# Mutating a nanobody against spore coat protein GerQ

Target, GerQ: MTYYWTPPTQQMPSPPRREESYIENILRLNRGKPGVFYFSFDNAVNGQNTKAVRGVVEAAGRDHAIIRELKTDHRFLFPMIYFDYAEFDEELAYFTQTP

Starting nanobody (both chains numbered sequentially): EVQLVESGGGLVQPGGSLRLSCAASGFTFSDYWMSWVRQAPGKGLEWIGRIMGSGITRYNPSLKSLVTISRDNSKNTLYLQMNSLRAEDTATYYCARMAFPVSAKRGILRLVMDYWGQGTTVTVSS

Predicted structure:
Amino acid sequence: MTYYWTPPTQQMPSPPRREESYIENILRLNRGKPGVFYFSFDNAVNGQNTKAVRGVVEAAGRDHAIIRELKTDHRFLFPMIYFDYAEFDEELAYFTQTP
Amino acid sequence: EVQLVESGGGLVQPGGSLRLSCAASGFTFSDYWMSWVRQAPGKGLEWIGRIMGSGITRYNPSLKSLVTISRDNSKNTLYLQMNSLRAEDTATYYCARMAFPVSAKRGILRLVMDYWGQGTTVTVSS
């Protein structure tokens, strides 16, 4: 199931904007900021194949993220391939790259 | 300039196999996740799957048993292997580059498909 998909009907021209190809860099730069982190998996659990965690980024690498859940202090280790999106309570910081 | 060019489409008999290619240029291919998407005649777009720069994949569950996505970072090429093809697999197949926009000022971090190829057409017919 596609979560975020943009049809190709208006691909011309798509001028280069600054973008980040390494999600772990953005996550590491925003460690400690509260948000909701959405991951989805191939198999449903209790009728759900999406996990949402209200937490903070504790660590991130190229293939995984560690999210600490605020209510429980439990850590979730998520494979990055299952990342859907995150909604932080405050604006994201970026590396020194800006548009 | 980012360019994605699909190839390998054509006419194939039901039950057959086909490998599509997507040649990438204008960016550091190994840095980006990539995706395959298809569109059957008269229908909407259907996501097939995505692949990280490392080669780790995730598939649309309804297509998982029929397709394999791979990449060769040394050749800047993305592949879609399709097996046991059926008439309903007739479609135009697109590759797309995935990225995280750095202008997410509202606190939303989202993976998007920012560049698409022109597509290659696969027809499954006897």

All structures and binding changes described here are computed predictions, not measurements.

## Round 1: R50Q+A99S

Q: Would R50Q+A99S hurt how this binder sticks to the target?

A: No, it is predicted to have no real effect. Binder Arg50, in CDR2, hydrogen-bonds to the backbone of target Ile81 and Phe83, whereas Gln50 only grazes Ile81, so those bonds seem dispensable. Binder position 99, in CDR3, makes little contact either way. The starting nanobody remains the parent sequence, on which the next mutations are made.

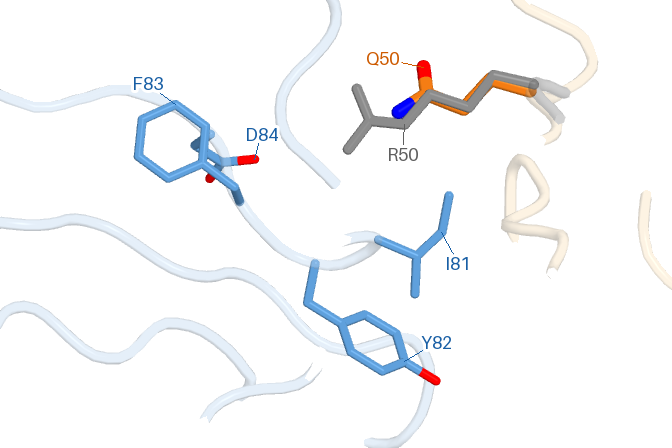
R50Q beside target Ile81, Phe83 and Asp84, with the old side chain gray, the new one orange and target residues blue. These views use one predicted model apiece and draw its polar contacts as dashes; the description keeps to bonds found in a majority of the models.

## Round 2: R58W+M113Y

Q: Sort R58W+M113Y into one of three bins: stronger binder, weaker binder, or no change.

A: A far weaker binder, by prediction. Binder Arg58, in CDR2, hydrogen-bonds to target Ser40, lies against Ile81 and Tyr82, and forms a salt bridge with Asp84. Binder Met113, in CDR3, has no steady contact. The variant cannot be placed reliably, so poor fit of the bulky rings is only a guess. The parent sequence stays.

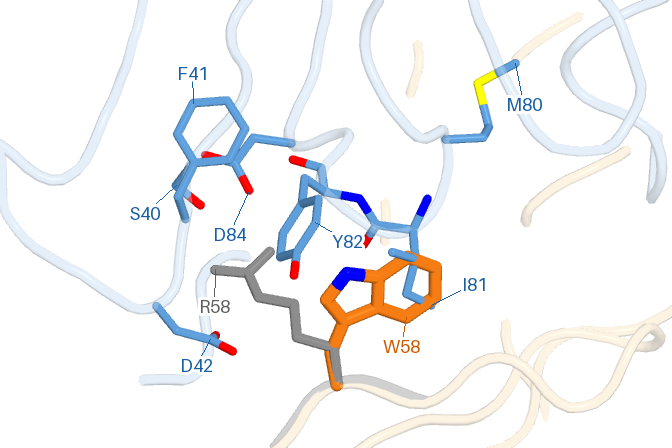
R58W laid onto the parent's pose, near target Ser40, Tyr82 and Asp84.

## Round 3: D31N+R58L

Q: True or false: D31N+R58L would outperform the parent sequence in binding the target.

A: False, the two are predicted to tie, and the parent stays. In CDR1, binder Asn31 keeps aspartate's hydrogen bond and packing with target Tyr22 but loses the bond to Ser21. Binder Leu58 trades arginine's polar bonds for added packing against target Phe41 and Asp42. Binder Arg50 takes over the salt bridge to target Asp84, perhaps compensating, while binder Phe100 loses its backbone bond to target Glu20.

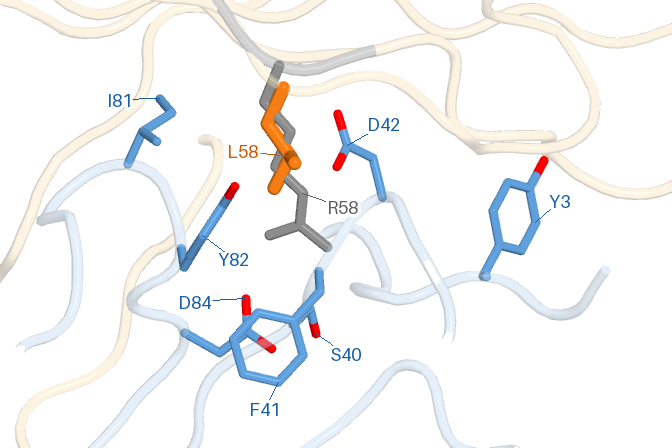
R58L among target Phe41, Asp42, Ile81 and Tyr82.

## Round 4: L109F+R110Y

Q: Could you check whether L109F+R110Y gives the target a stronger partner than the parent sequence?

A: No, a far weaker one is predicted, and it is dropped. In CDR3, binder Leu109 nestles among the target's hydrophobic Ile23, Ile26, Leu27 and Phe83 and pairs backbones with Ala86. Binder Arg110 only brushes target Asp84 and Tyr85. The variant has no dependable pose; a rigid ring at 109 may fit that patch badly.

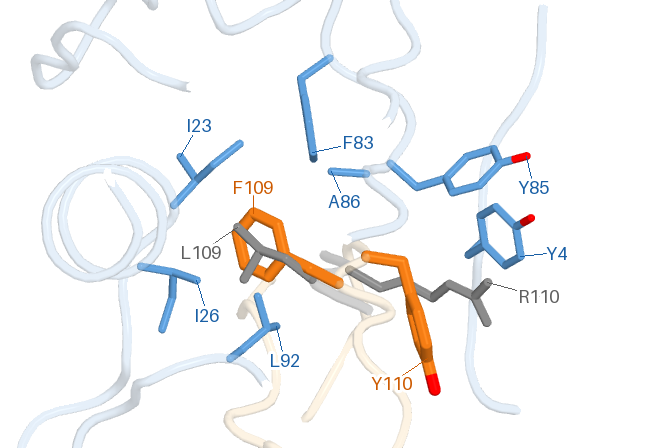
L109F+R110Y near target Ile23, Ile26, Phe83 and Tyr85.

## Round 5: D31L+A104F

Q: Explain what D31L+A104F does to binding.

A: It impairs predicted binding, so the parent sequence stays. Binder Leu31 still rests against target Tyr22, but its nonpolar side chain cannot make aspartate's hydrogen bond. In CDR3, binder Phe104 loses alanine's light contact with target Leu92 and Tyr94. Either loss could matter. Binder Phe100 also loses its backbone bond to target Glu20, though round 3 tolerates that.

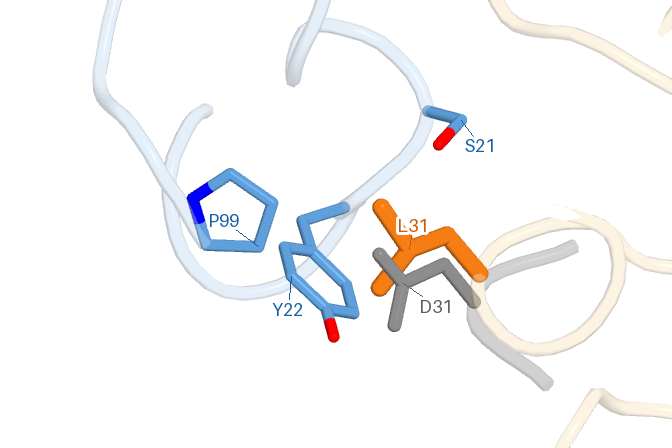
D31L beside target Ser21, Tyr22 and Pro99.

## Round 6: D31W+F100Q

Q: Is D31W+F100Q a stronger or weaker binder than the parent sequence?

A: Weaker, as modelled, and it is not kept. Binder Phe100, in CDR3, packs against target Ile23 and Phe83 and bonds to Glu20's backbone; polar Gln100 meets Ile26 instead. Binder Trp31 leaves target Ser21 and Tyr22 for Arg17 and Arg18. The pose shifts and binder Tyr32 comes off target Ser21, suggesting that the original residues help seat the loops.

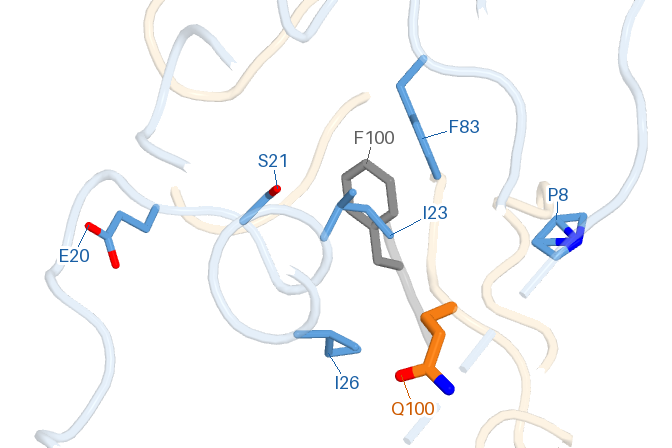
F100Q near target Glu20, Ile23, Ile26 and Phe83.

## Round 7: L109W+R110T

Q: Would L109W+R110T hurt how this binder sticks to the target?

A: Yes, it's predicted to hurt badly, and the parent sequence stays. No trustworthy pose emerges. Tryptophan may be too large for binder Leu109's place against target Ile26 and Phe83, although replacing the lightly engaged binder Arg110 could contribute.

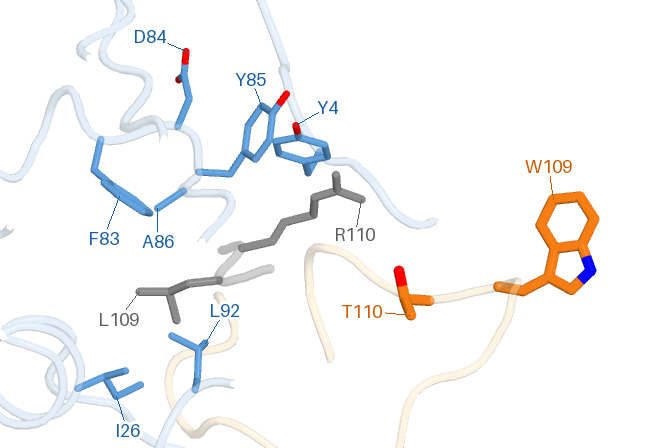
L109W+R110T laid onto the parent's pose, near target Ile26, Phe83 and Tyr85.

## Round 8: R50I+F100T

Q: Which bin fits R50I+F100T: stronger binder, weaker binder, or no change?

A: A much weaker binder is predicted, and it is discarded. Binder Ile50 touches target Ile81 but cannot supply arginine's hydrogen bonds. Small binder Thr100 only skims target Glu20 and Ile23 and misses Phe83. The pose shifts, and binder Leu109 loses target Ile23. Since round 1 tolerates losing Arg50, the missing ring is the likelier cause, though neither mutation is tested alone.

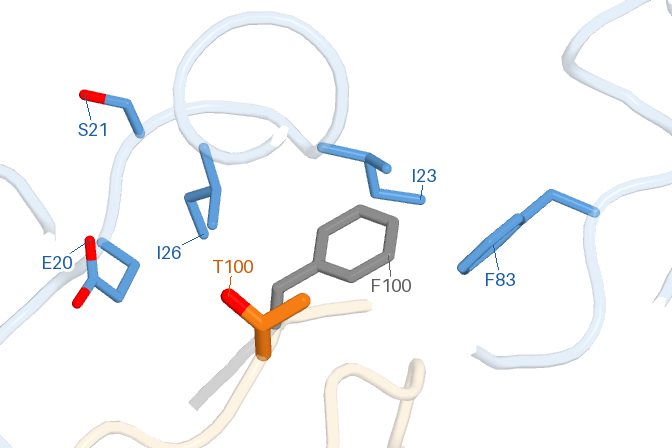
F100T near target Glu20, Ile23 and Phe83.

## Round 9: R58N+R110V

Q: True or false: R58N+R110V would bind the target better than the parent sequence.

A: False, it is predicted to underperform greatly, so the parent stays. Short, neutral asparagine cannot reproduce binder Arg58's salt bridge to target Asp84, and valine removes another positive charge near that aspartate. The combined loss might matter, but without a reliable pose, contacts cannot confirm it.

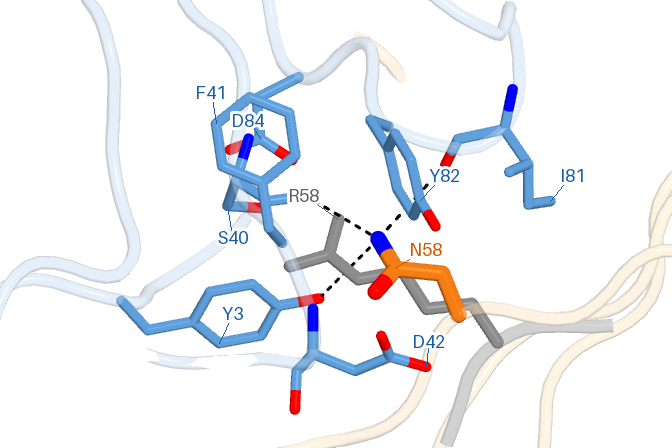
R58N near target Ser40, Asp42 and Asp84.

## Round 10: R58L+S103Y

Q: Does R58L+S103Y give the target a stronger partner than the parent sequence?

A: No, a far weaker one by prediction, and it is dropped. Contacts do not explain this: binder Ser103, in CDR3, has no steady partner, and the variant's placement is uncertain. Because R58L is tolerated in round 3, suspicion falls on S103Y or the combination, perhaps through altered loop shape.

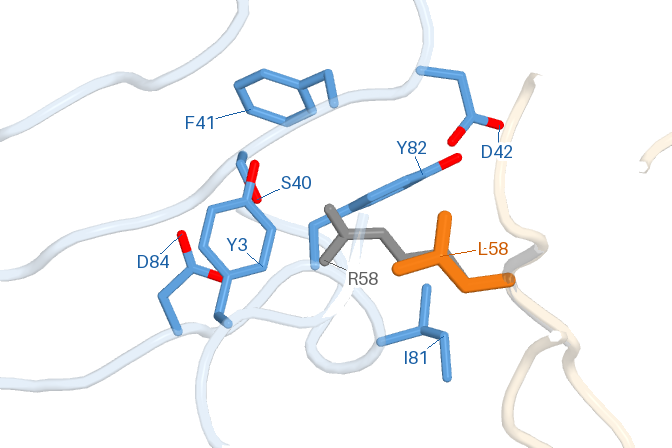
R58L laid onto the parent's pose, near target Phe41, Ile81 and Tyr82.

## Round 11: A99S+F100L

Q: What does A99S+F100L do to binding?

A: It is expected to impair binding, and the parent sequence stays. Binder Leu100 keeps target Ile23 but loses Phe83 and the backbone bond to Glu20, and the pose shifts. Binder Ser99 hardly contacts the target and is tolerated in round 1, so position 100 probably needs phenylalanine's reach and flat shape as well as hydrophobicity.

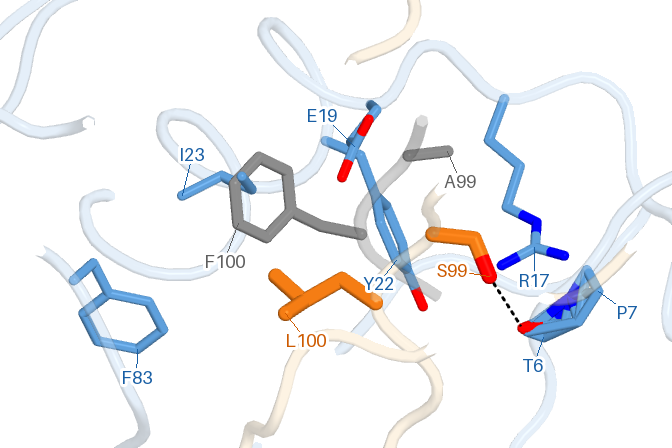
A99S+F100L near target Glu19, Ile23 and Phe83.

## Round 12: F100W+L109N

Q: Is F100W+L109N a stronger or weaker binder than the parent sequence?

A: Far weaker, as computed, and it is not kept. Binder Phe100 and Leu109 both cover target Ile23 and Phe83, and the variant finds no convincing pose. Polar asparagine probably suits that oily surface poorly, while tryptophan may crowd it; their effects cannot be separated.

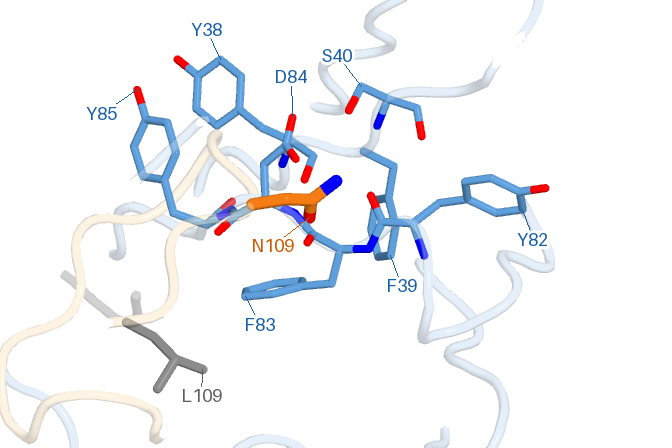
L109N laid onto the parent's pose, near target Tyr82, Phe83 and Tyr85.

## Round 13: V102H+R110V

Q: Would V102H+R110V hurt the binder's hold on the target?

A: Yes, it's predicted to hurt, so the parent sequence stays. In CDR3, binder His102 gives up valine's contact with target Tyr94 for packing against Arg18 and Glu19 and a backbone bond to Arg18. Binder Val110 settles against target Tyr85, and binder Leu109 gains target Leu92. These gains leave the decline unexplained; losing the Tyr94 contact or arginine's charge may outweigh them.

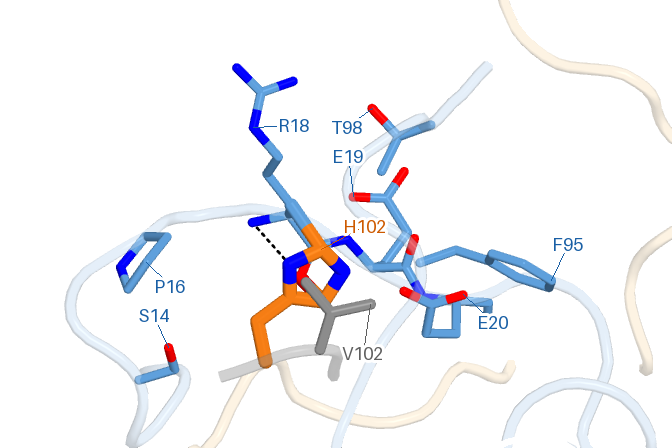
V102H beside target Arg18, Glu19 and Glu20.

## Round 14: D31A+L109W

Q: Sort D31A+L109W: stronger binder, weaker binder, or no change?

A: A far weaker binder in the prediction, and it is discarded. Binder Ala31 lacks the group that hydrogen-bonds to target Tyr22, and tryptophan again replaces binder Leu109 at the hydrophobic patch. As in rounds 4 and 7, no reliable pose results, strengthening the inference that 109 accommodates rings poorly.

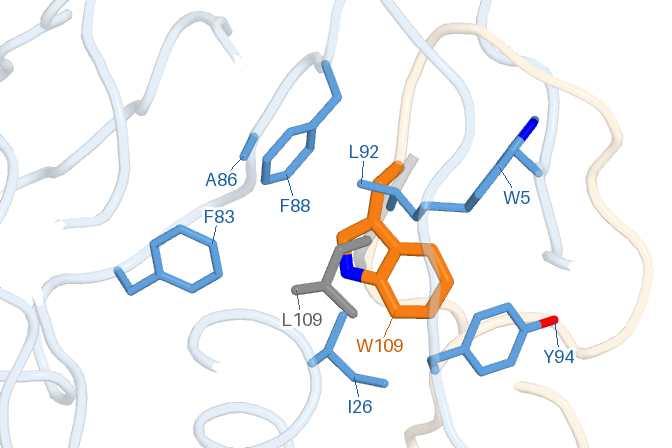
L109W near target Ile26, Phe83, Phe88 and Leu92.

## Round 15: R58K+A104P

Q: True or false: R58K+A104P would outperform the parent sequence in binding the target.

A: True, it is predicted to outperform it, and it becomes the parent sequence. Binder Lys58 keeps arginine's contacts, including the salt bridge to target Asp84, and adds a hydrogen bond to Ser40's backbone and packing against Phe41 and Asp42. Binder Pro104 turns alanine's glancing contacts into a backbone bond with target Leu92 and packing against Tyr94, possibly by stiffening CDR3. Binder Trp47 gains target Tyr3 and Trp5, and binder Arg50 pairs with target Asp84. Neither mutation can be credited alone.

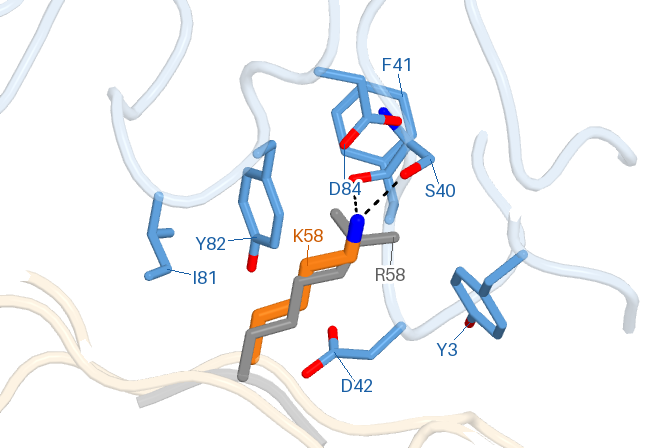
R58K among target Ser40, Phe41, Asp42 and Asp84.

## Round 16: D31W+R106W

Q: Could you check whether D31W+R106W gives the target a stronger partner than the parent sequence?

A: No, a weaker one is predicted, so the parent keeps just R58K+A104P. Binder Trp31 exchanges aspartate's hydrogen bond and packing with target Tyr22 for contact with Pro99. In CDR3, binder Trp106 loses arginine's faint touch on target Phe88. Binder Tyr32, Trp47 and Ile108 also lose packing. As in round 6, leaving target Tyr22 may be costly.

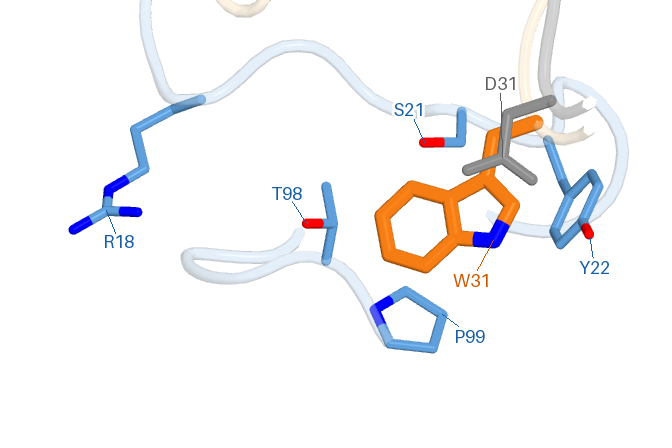
D31W near target Ser21, Tyr22 and Pro99.

## Round 17: P101L+L109I

Q: Explain what P101L+L109I does to binding.

A: It greatly enhances predicted binding, and both mutations are kept. In CDR3, binder Pro101 scarcely reaches target Glu20, whereas Leu101 lies against target Arg17. Binder Ile109 retains target Ile23, Ile26, Phe83 and the backbone bond to Ala86, and swaps Leu27 for Phe88 and Leu92. Isoleucine is leucine's size but branches nearer the backbone, which may suit this patch, while removing proline may let the loop adjust. Either could drive the gain, which comes despite binder Trp47 and Met113 losing target Tyr3 and Trp5, respectively.

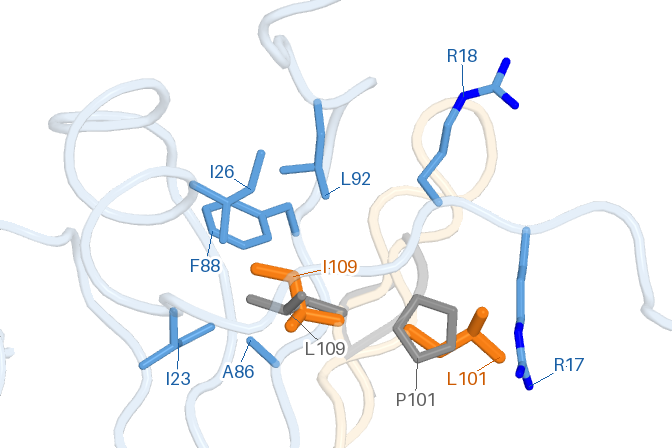
P101L+L109I near target Arg17, Ile23, Phe88 and Leu92.

## The design with R58K+P101L+A104P+L109I

The best design overall, predicted to bind far better than the start, is: EVQLVESGGGLVQPGGSLRLSCAASGFTFSDYWMSWVRQAPGKGLEWIGRIMGSGITKYNPSLKSLVTISRDNSKNTLYLQMNSLRAEDTATYYCARMAFLVSPKRGIIRLVMDYWGQGTTVTVSS

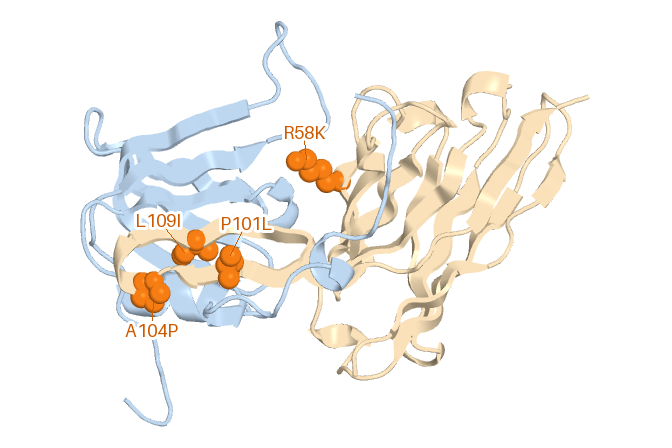
The whole final complex, with the target pale blue, the binder pale orange and the side chains of R58K+P101L+A104P+L109I as orange spheres.

## What GerQ wants from a binder

The predictions favor a CDR3 that covers target Ile23, Ile26 and Phe83, with phenylalanine at binder position 100 and a branched aliphatic residue at 109. The best design combines Ile109 with Leu101 and Pro104, and this loop makes backbone hydrogen bonds to target Arg18, Glu20, Asp84, Ala86, Phe88 and Leu92.

At binder position 58, they favor lysine, introduced alongside Pro104, reaching target Ser40 through Asp42; in the final complex, binder Arg50 supplies the salt bridge to target Asp84. At binder position 31, they favor aspartate or asparagine, which hydrogen-bond to target Tyr22. Binder Trp33, Met52 and Ile56 surround target Ile81 but are never varied.

The predictions argue against aromatic rings or asparagine at binder position 109, smaller side chains at 100, and nonpolar ones at 31. Variants that replace binder Arg110, or put aromatics at 103, 104, 106 or 113, also fare worse. Because every mutation comes paired with another, each preference remains an inference.